Predicted effects of side-chain swaps in an 89-residue minibinder against a DUF4144 family protein

The target was a DUF4144 family protein from an unclassified Pseudoalteromonas.

Target sequence: MAKKPYPRLLVLDQSIEFIDSEETFNDSLHGLDEATKRDTFYILEDGQCFDLAGNKVTTLGMAELTALVQQQLIAEGQCCVSKLQLQDVSQAFSLLSEWA

Starting binder sequence: SKMLALALRILRTLEALFEAVAGRMSEEDRARIRQLFREFEALIAATQGLSPQEQFRAYYTKLLQFRRVFRRAGLREEFREATYSIFDN

Modelled complex:
């Protein structure tokens, strides 16, 4: 079945980024070495996770996802995010899309 | 080292880009870019002694932070054109 391919969240090392198009997705991966690509995955709006080859991988727990989003918002200059606790995946999309 | 050379190439590239386009950015975005430069210089110093893979991931991740600022400023293509050759793809 066709899945809506965008938006998605790209998880690269300890960063997480809102991606709204294939062009932006490819830009975020340009120049990345193969070892790092093997550890990279993306998250669809339903919370399912896939590696860059398109294989389904284990979904993130909400604590893990919260930590990634907190770290990214801090890196973007947001303060006072240490109390953030995501209730669902859609909150991650909402918070990260503000700057897309 | 190879990773230090990469980090310095990224830094020089971004400094040249910023100098060329700063007038098209908001003051908020310019201030963020200047902070990112300070963070990157500190990151280069802090990552000496780590493995090449750890250094690469740190520098690549920092580059992505710069990209988000240029992208929200409407300078996506300028950033892409300036940085595309950094990784020899």

Every structure and every binding effect described here was computed, by scoring interfaces that a model had generated, and none was measured.

1. The first mutant carried two swaps, leucine 64 to arginine in helix 3 and tyrosine 84 to histidine in helix 4. In the starting design, binder Leu64 made only slight contact with target Leu12 and Ser28, while binder Tyr84 lay against target His30 and also hydrogen-bonded to it through its own backbone. The predicted effect of the pair was neutral, so the working design stayed as it was. Arg64 lay against target Leu12, hydrogen-bonded to Ser15 and formed a salt bridge with Glu17. His84 kept the backbone hydrogen bond but lost the side-chain contact, and binder Arg57 lost its salt bridge with target Asp39. Gains and losses may have offset each other, though the two swaps were not separated.

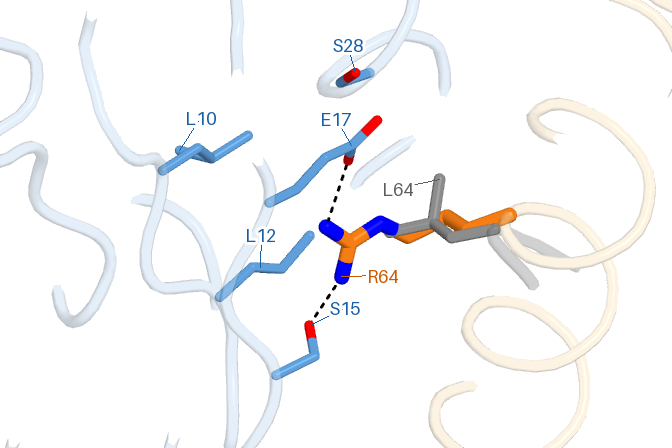
Close-up of leucine 64 to arginine, with the old side chain in gray, the new one in orange and target residues, including Leu12, Ser15, Glu17 and Ser28, in blue. Throughout, dashed lines are the polar contacts of just the one model drawn; some don't hold up in repeat predictions, and the text doesn't count them.

2. The next mutant had a single swap, tyrosine 84 to threonine. Binder Tyr84, in helix 4, offered target His30 both an aromatic side chain and a backbone hydrogen bond. The predicted effect was negative, and the swap was not kept. The model gave no reliable placement for Thr84, so its new contacts are unknown. A likely reason is the loss of the aromatic ring beside target His30; the histidine tried earlier at this position had at least kept one.

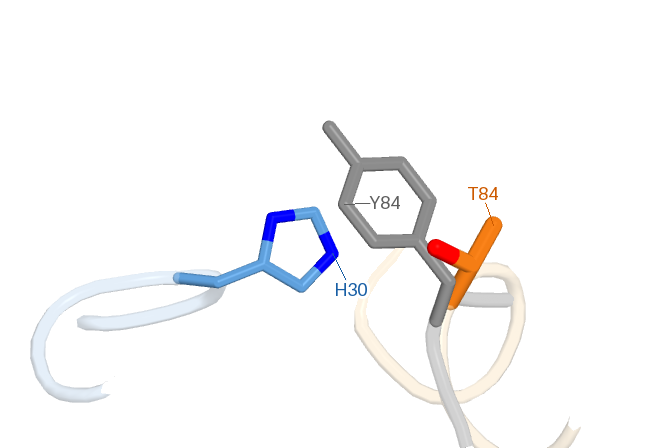
Close-up of tyrosine 84 to threonine beside target His30.

3. This mutant combined phenylalanine 56 to histidine with arginine 72 to leucine, both in helix 3. Binder Phe56 rested against target Leu32 and Asp33, and binder Arg72 only grazed target Trp99. The predicted effect was negative, leaving the working design unchanged. Neither new side chain was placed with confidence. Histidine is more polar than phenylalanine and probably suits target Leu32 less well, but the swap at position 72 may have contributed too.

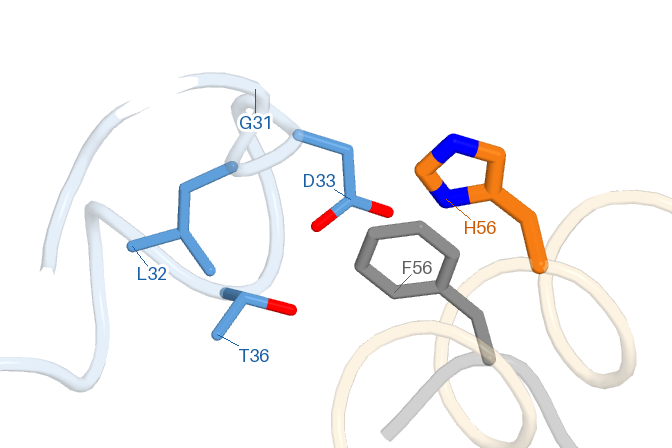
Close-up of phenylalanine 56 to histidine, with target Gly31, Leu32, Asp33 and Thr36.

4. Here phenylalanine 56 to histidine was paired with arginine 68 to lysine, also in helix 3. Binder Phe56 still covered target Leu32 and Asp33 in the working design, and binder Arg68 held target Glu76 through close contact and a salt bridge. Again the predicted effect was negative, and both swaps were dropped. No trustworthy position emerged for His56 or Lys68. Lysine preserves the positive charge, so the more polar residue at position 56 is the likelier problem, although this mutant could not isolate it.

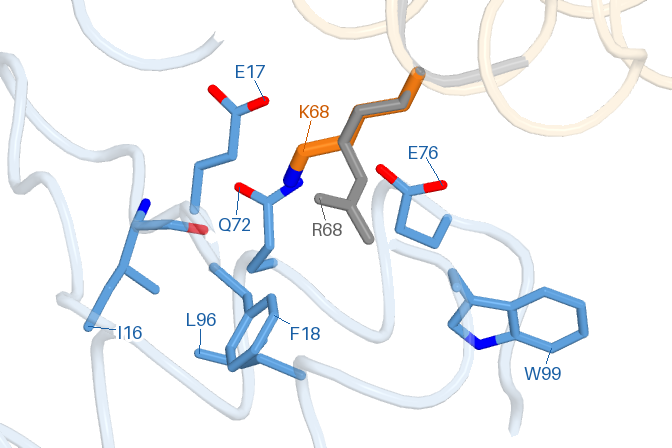
Close-up of arginine 68 to lysine, laid onto the earlier design's pose, with target Glu17, Gln72, Glu76 and Trp99 among the residues drawn.

5. A single swap followed, arginine 57 to leucine in helix 3. Binder Arg57 was among the busiest residues in the interface: it formed salt bridges with target Asp13 and Asp39, hydrogen-bonded to Thr36, and lay against Asp13 and Thr36. The predicted effect was strongly negative, and the arginine was retained. Leu57 had no dependable modelled placement. The probable reason is charge, since leucine cannot pair with the two aspartates.

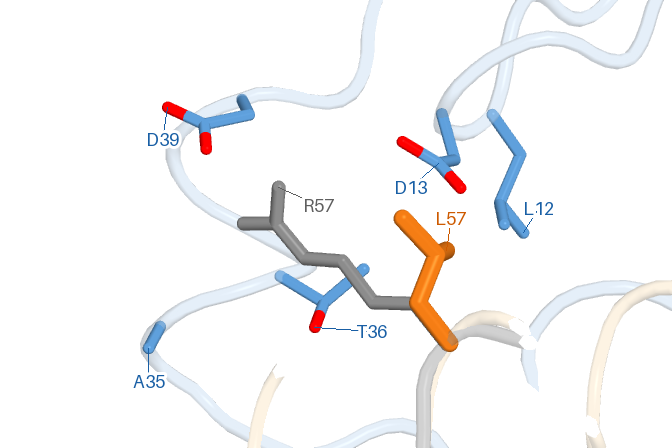
Close-up of arginine 57 to leucine, laid onto the earlier design's pose, with target Leu12, Asp13, Ala35, Thr36 and Asp39.

6. In helix 4, the swap was phenylalanine 87 to tryptophan. Binder Phe87 sat against target Gly31. The predicted effect was neutral, and phenylalanine stayed in the working design. Trp87 kept the contact with target Gly31, added one with His30 and hydrogen-bonded to the His30 backbone. One large aromatic residue had replaced another, which may be why little changed; the extra contacts brought no predicted benefit.

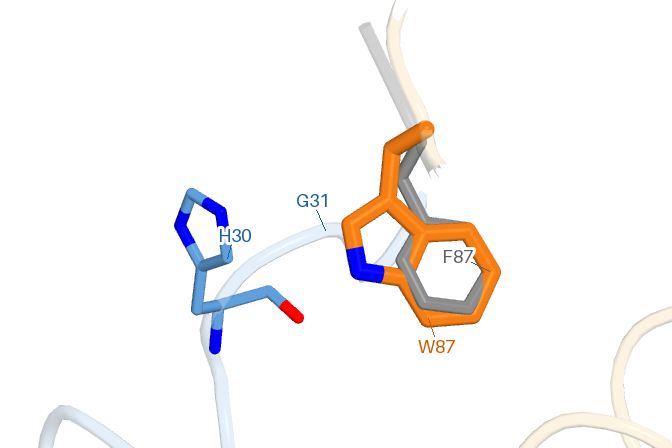
Close-up of phenylalanine 87 to tryptophan, with target His30 and Gly31.

7. Two charged positions changed together in this mutant: arginine 57 to lysine in helix 3 and arginine 80 to glutamate in helix 4. Binder Arg57 paired with target Asp13 and Asp39 and hydrogen-bonded to Thr36, while binder Arg80 formed salt bridges with target Glu23 and Asp27. The predicted effect was strongly negative, so neither swap was adopted. The model did not settle on a position for either new residue. Glutamate 80 would have brought a negative charge to two target acids, a likely cause of repulsion. What lysine 57 did by itself remained unclear.

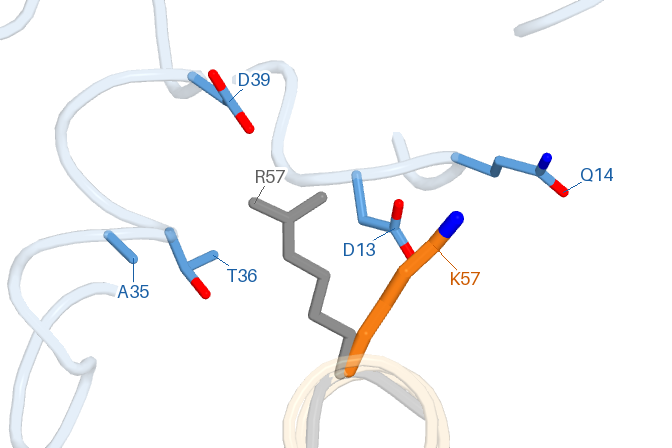
Close-up of arginine 57 to lysine, laid onto the earlier design's pose, with target Asp13, Gln14, Ala35, Thr36 and Asp39.

8. Threonine 61 to valine was the only swap in the next mutant. Binder Thr61, in helix 3, had light contact with target Leu12 and Ser15. The predicted effect was positive, and Val61 entered the working design. Its contacts remained light but now extended to target Asp13 as well, and binder Arg57 gained contact with target Asp39. Valine is less polar than threonine, which may suit the neighbouring target Leu12.

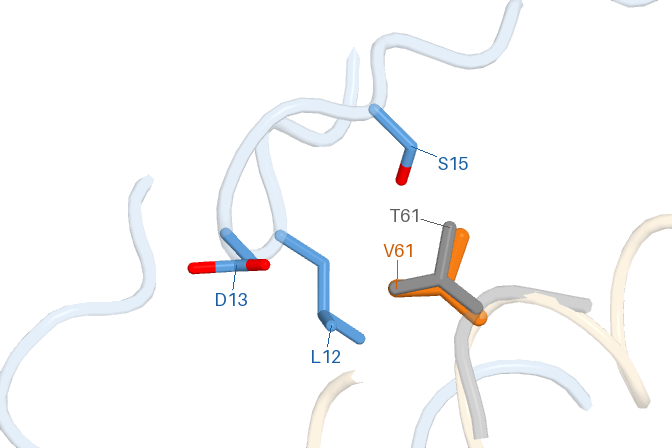
Close-up of threonine 61 to valine, with target Leu12, Asp13 and Ser15.

9. With Val61 in place, phenylalanine 56 was swapped to leucine. Binder Phe56 still lay against target Leu32 and Asp33. The predicted effect was negative, and the phenylalanine remained. Leu56 could not be placed reliably. Leucine is hydrophobic but smaller and not aromatic, so greasiness alone was probably not enough here.

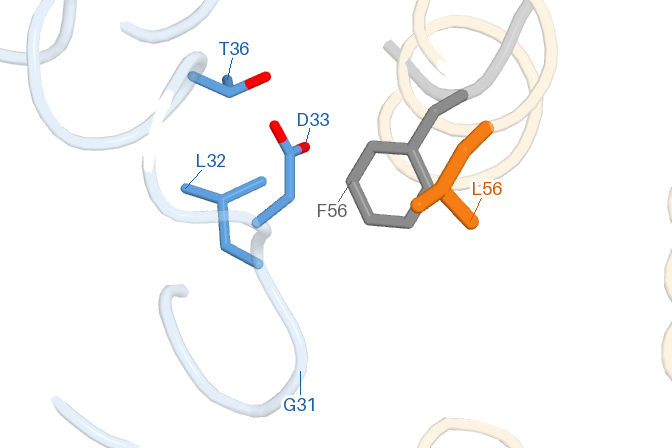
Close-up of phenylalanine 56 to leucine, with target Gly31, Leu32, Asp33 and Thr36.

10. The swap in this mutant was glutamine 65 to glutamate, in helix 3. Binder Gln65 had only a glancing contact with target Ala75. Even so, the predicted effect was strongly negative, and Gln65 was kept. No confident contacts were available for Glu65. The swap added a negative charge to a binder facing many acidic target residues, and that is the likeliest explanation.

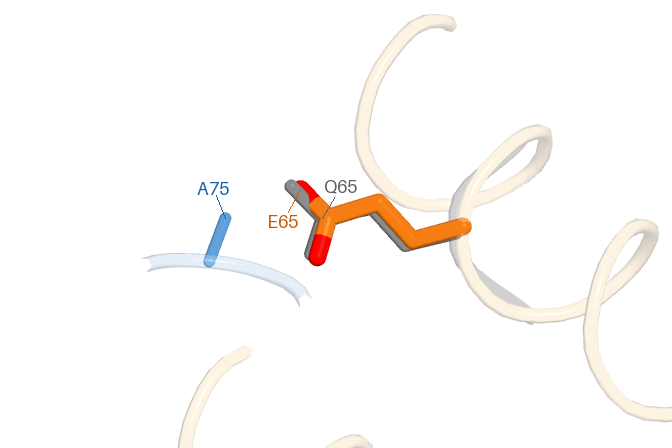
Close-up of glutamine 65 to glutamate beside target Ala75.

11. In helix 4, arginine 76 was swapped to asparagine. Binder Arg76 lay against target Glu23, formed salt bridges with Glu23 and Asp27, and hydrogen-bonded to Thr24. The predicted effect was positive, and Asn76 joined Val61 in the working design. Asn76 made just a light contact with target Asp27. The contacts do not explain this result, because several apparently favourable ones were lost.

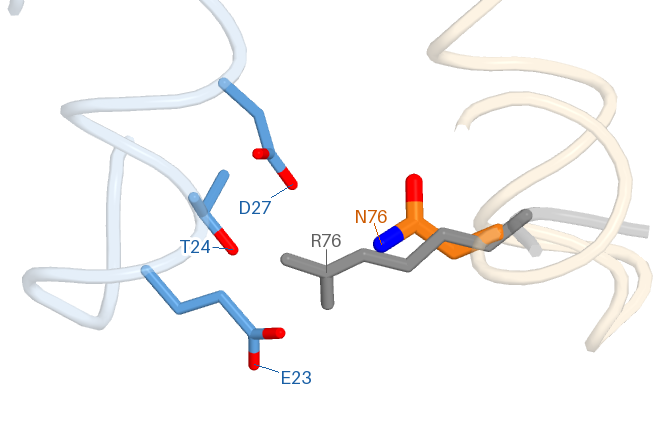
Close-up of arginine 76 to asparagine, with target Glu23, Thr24 and Asp27.

12. Two helix 3 swaps came together next, leucine 63 to lysine and arginine 67 to glutamine. Binder Leu63 had no steady contact with the target, and binder Arg67 lay against target Asp27. The predicted effect was strongly positive, and both swaps were carried forward. Lys63 lightly touched target Asp27 and His30, while Gln67 kept a light contact with Asp27. A positive charge near target Asp27 may have helped, but such slight contacts hardly account for the size of the effect, and neither swap can be credited alone.

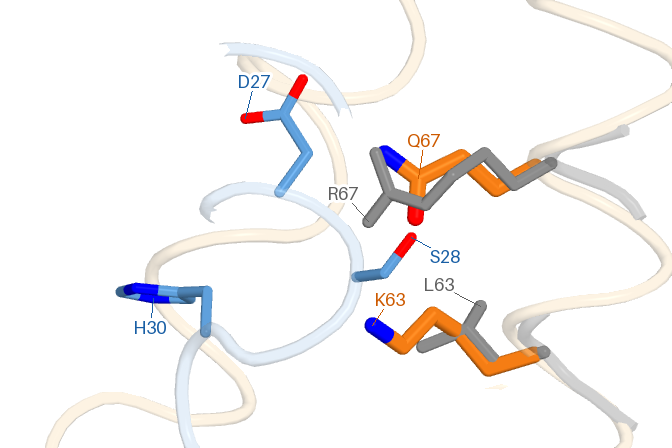
Close-up of leucine 63 to lysine and arginine 67 to glutamine, with target Asp27, Ser28 and His30.

13. This mutant joined glutamine 65 to lysine with arginine 80 to tyrosine. Binder Gln65 lightly touched target Ala75 and Glu76, and binder Arg80 formed salt bridges with target Glu23 and Asp27. The predicted effect was strongly negative, and the working design was left alone. Lys65 hydrogen-bonded to target Ser15 and Gln72 and formed a salt bridge with Glu17, but binder Arg71 lost its own salt bridge with Glu17. Tyr80 lay against target Asp27. Tyrosine carries no positive charge to pair with target Glu23 and Asp27, a plausible reason, though the two swaps were not tested apart.

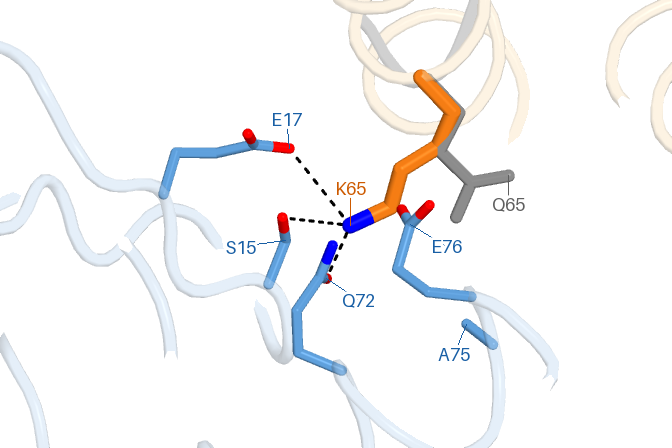
Close-up of glutamine 65 to lysine, with target Ser15, Glu17, Gln72, Ala75 and Glu76.

14. Position 57 was changed again, this time from arginine to tyrosine. Binder Arg57 still held target Asp13, Thr36 and Asp39 as in the starting design. The predicted effect was strongly negative, and the swap was rejected. The binder was modelled in a different pose, with Tyr57 against target Gln91 and Leu95 and hydrogen-bonded to the Gln91 backbone. Tyrosine, like leucine, cannot supply the charge that paired with the aspartates, which probably weakened the original arrangement.

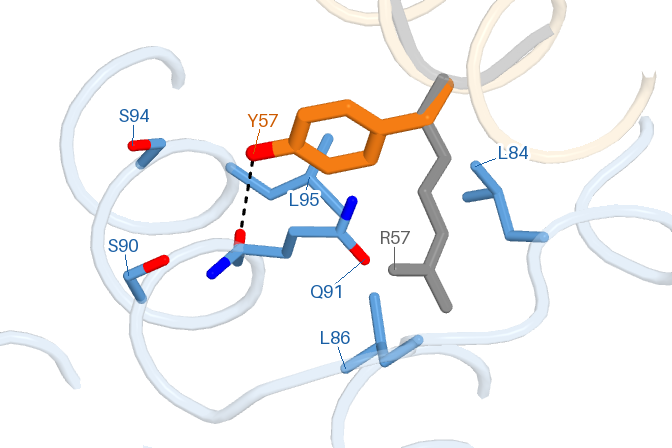
Close-up of arginine 57 to tyrosine, with the old binder laid onto the new pose and target Gln91, Ser94 and Leu95 among the residues drawn.

15. Phenylalanine 56 to alanine was the sole swap here. Binder Phe56 continued to cover target Leu32 and Asp33. The predicted effect was strongly negative, so phenylalanine stayed. Ala56 had no steady target contact; binder Tyr60 gained contact with target His30, but binder Arg57 lost its salt bridge with Asp39. Alanine is probably too small to replace the phenylalanine contact.

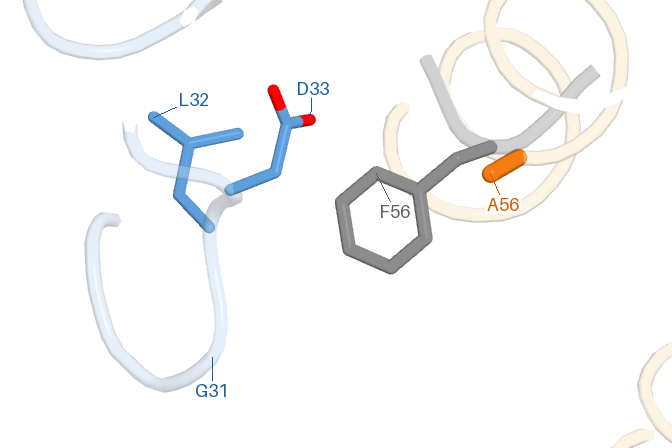
Close-up of phenylalanine 56 to alanine, with target Gly31, Leu32 and Asp33.

16. The mutant that followed paired phenylalanine 56 to leucine with tyrosine 84 to threonine. Binder Phe56 lay against target Leu32 and Asp33, and binder Tyr84 contacted target His30, hydrogen-bonded to it through its backbone, and hydrogen-bonded to Asp27. The predicted effect was strongly negative, and neither swap was taken up. Leu56 only skimmed target Asp33, and Thr84 did little more with His30. Binder Arg32, Arg57 and Tyr60 each gained a contact, but these did not compensate. Losing two aromatic side chains at once is the likely reason.

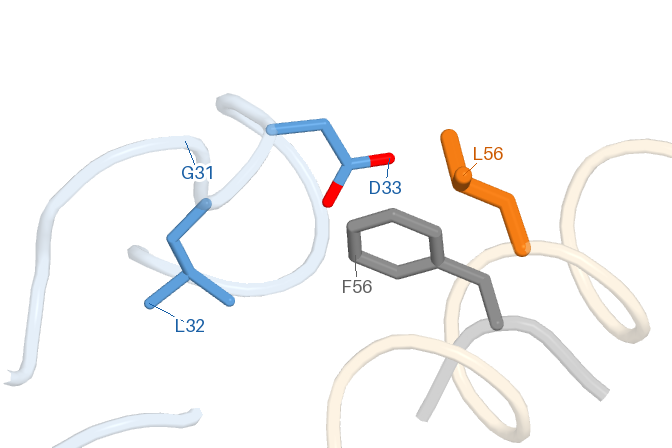
Close-up of phenylalanine 56 to leucine, with target Gly31, Leu32 and Asp33.

The best design overall was the working design that emerged from mutant 12. It carried Val61, Lys63, Gln67 and Asn76, and its predicted effect relative to the starting design was strongly positive.

Final binder sequence: SKMLALALRILRTLEALFEAVAGRMSEEDRARIRQLFREFEALIAATQGLSPQEQFRAYYVKKLQFQRVFRRAGLNEEFREATYSIFDN

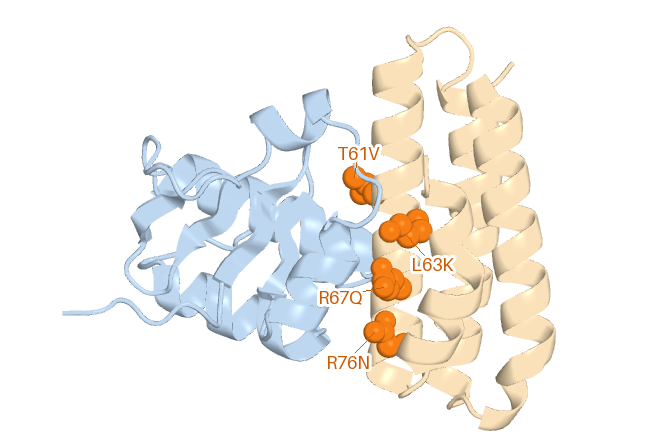
The whole final complex, with the target in pale blue, the binder in pale orange and the side chains that differ from the start shown as orange spheres.

For this target, the predictions favored a binder that sets a few well-placed positive charges against its acidic residues and aromatic side chains against its loop around His30 to Asp33. Position 57 called for arginine, facing target Asp13, Thr36 and Asp39: leucine and tyrosine each had a strongly negative predicted effect, while lysine was tried only alongside another swap. Arginine also looked preferable at position 80, opposite target Glu23 and Asp27, although both alternatives there were tested in pairs. Position 56 favored phenylalanine against target Leu32 and Asp33; leucine and alanine were each unfavorable alone, and histidine appeared only in unfavorable pairs. At position 84, tyrosine was preferred to threonine beside target His30, and position 87 accepted either phenylalanine or tryptophan.

Positive charge was not needed everywhere. Asparagine was favored over arginine at position 76, and the lysine 63 and glutamine 67 pair was strongly favored, with the individual shares unknown. Valine suited position 61, near target Leu12. The predictions advised against adding a negative charge at position 65 and, less certainly, at position 80. They also cautioned against judging a swap by its contacts alone, since some swaps that gained contacts brought no predicted benefit and one that lost several was favored.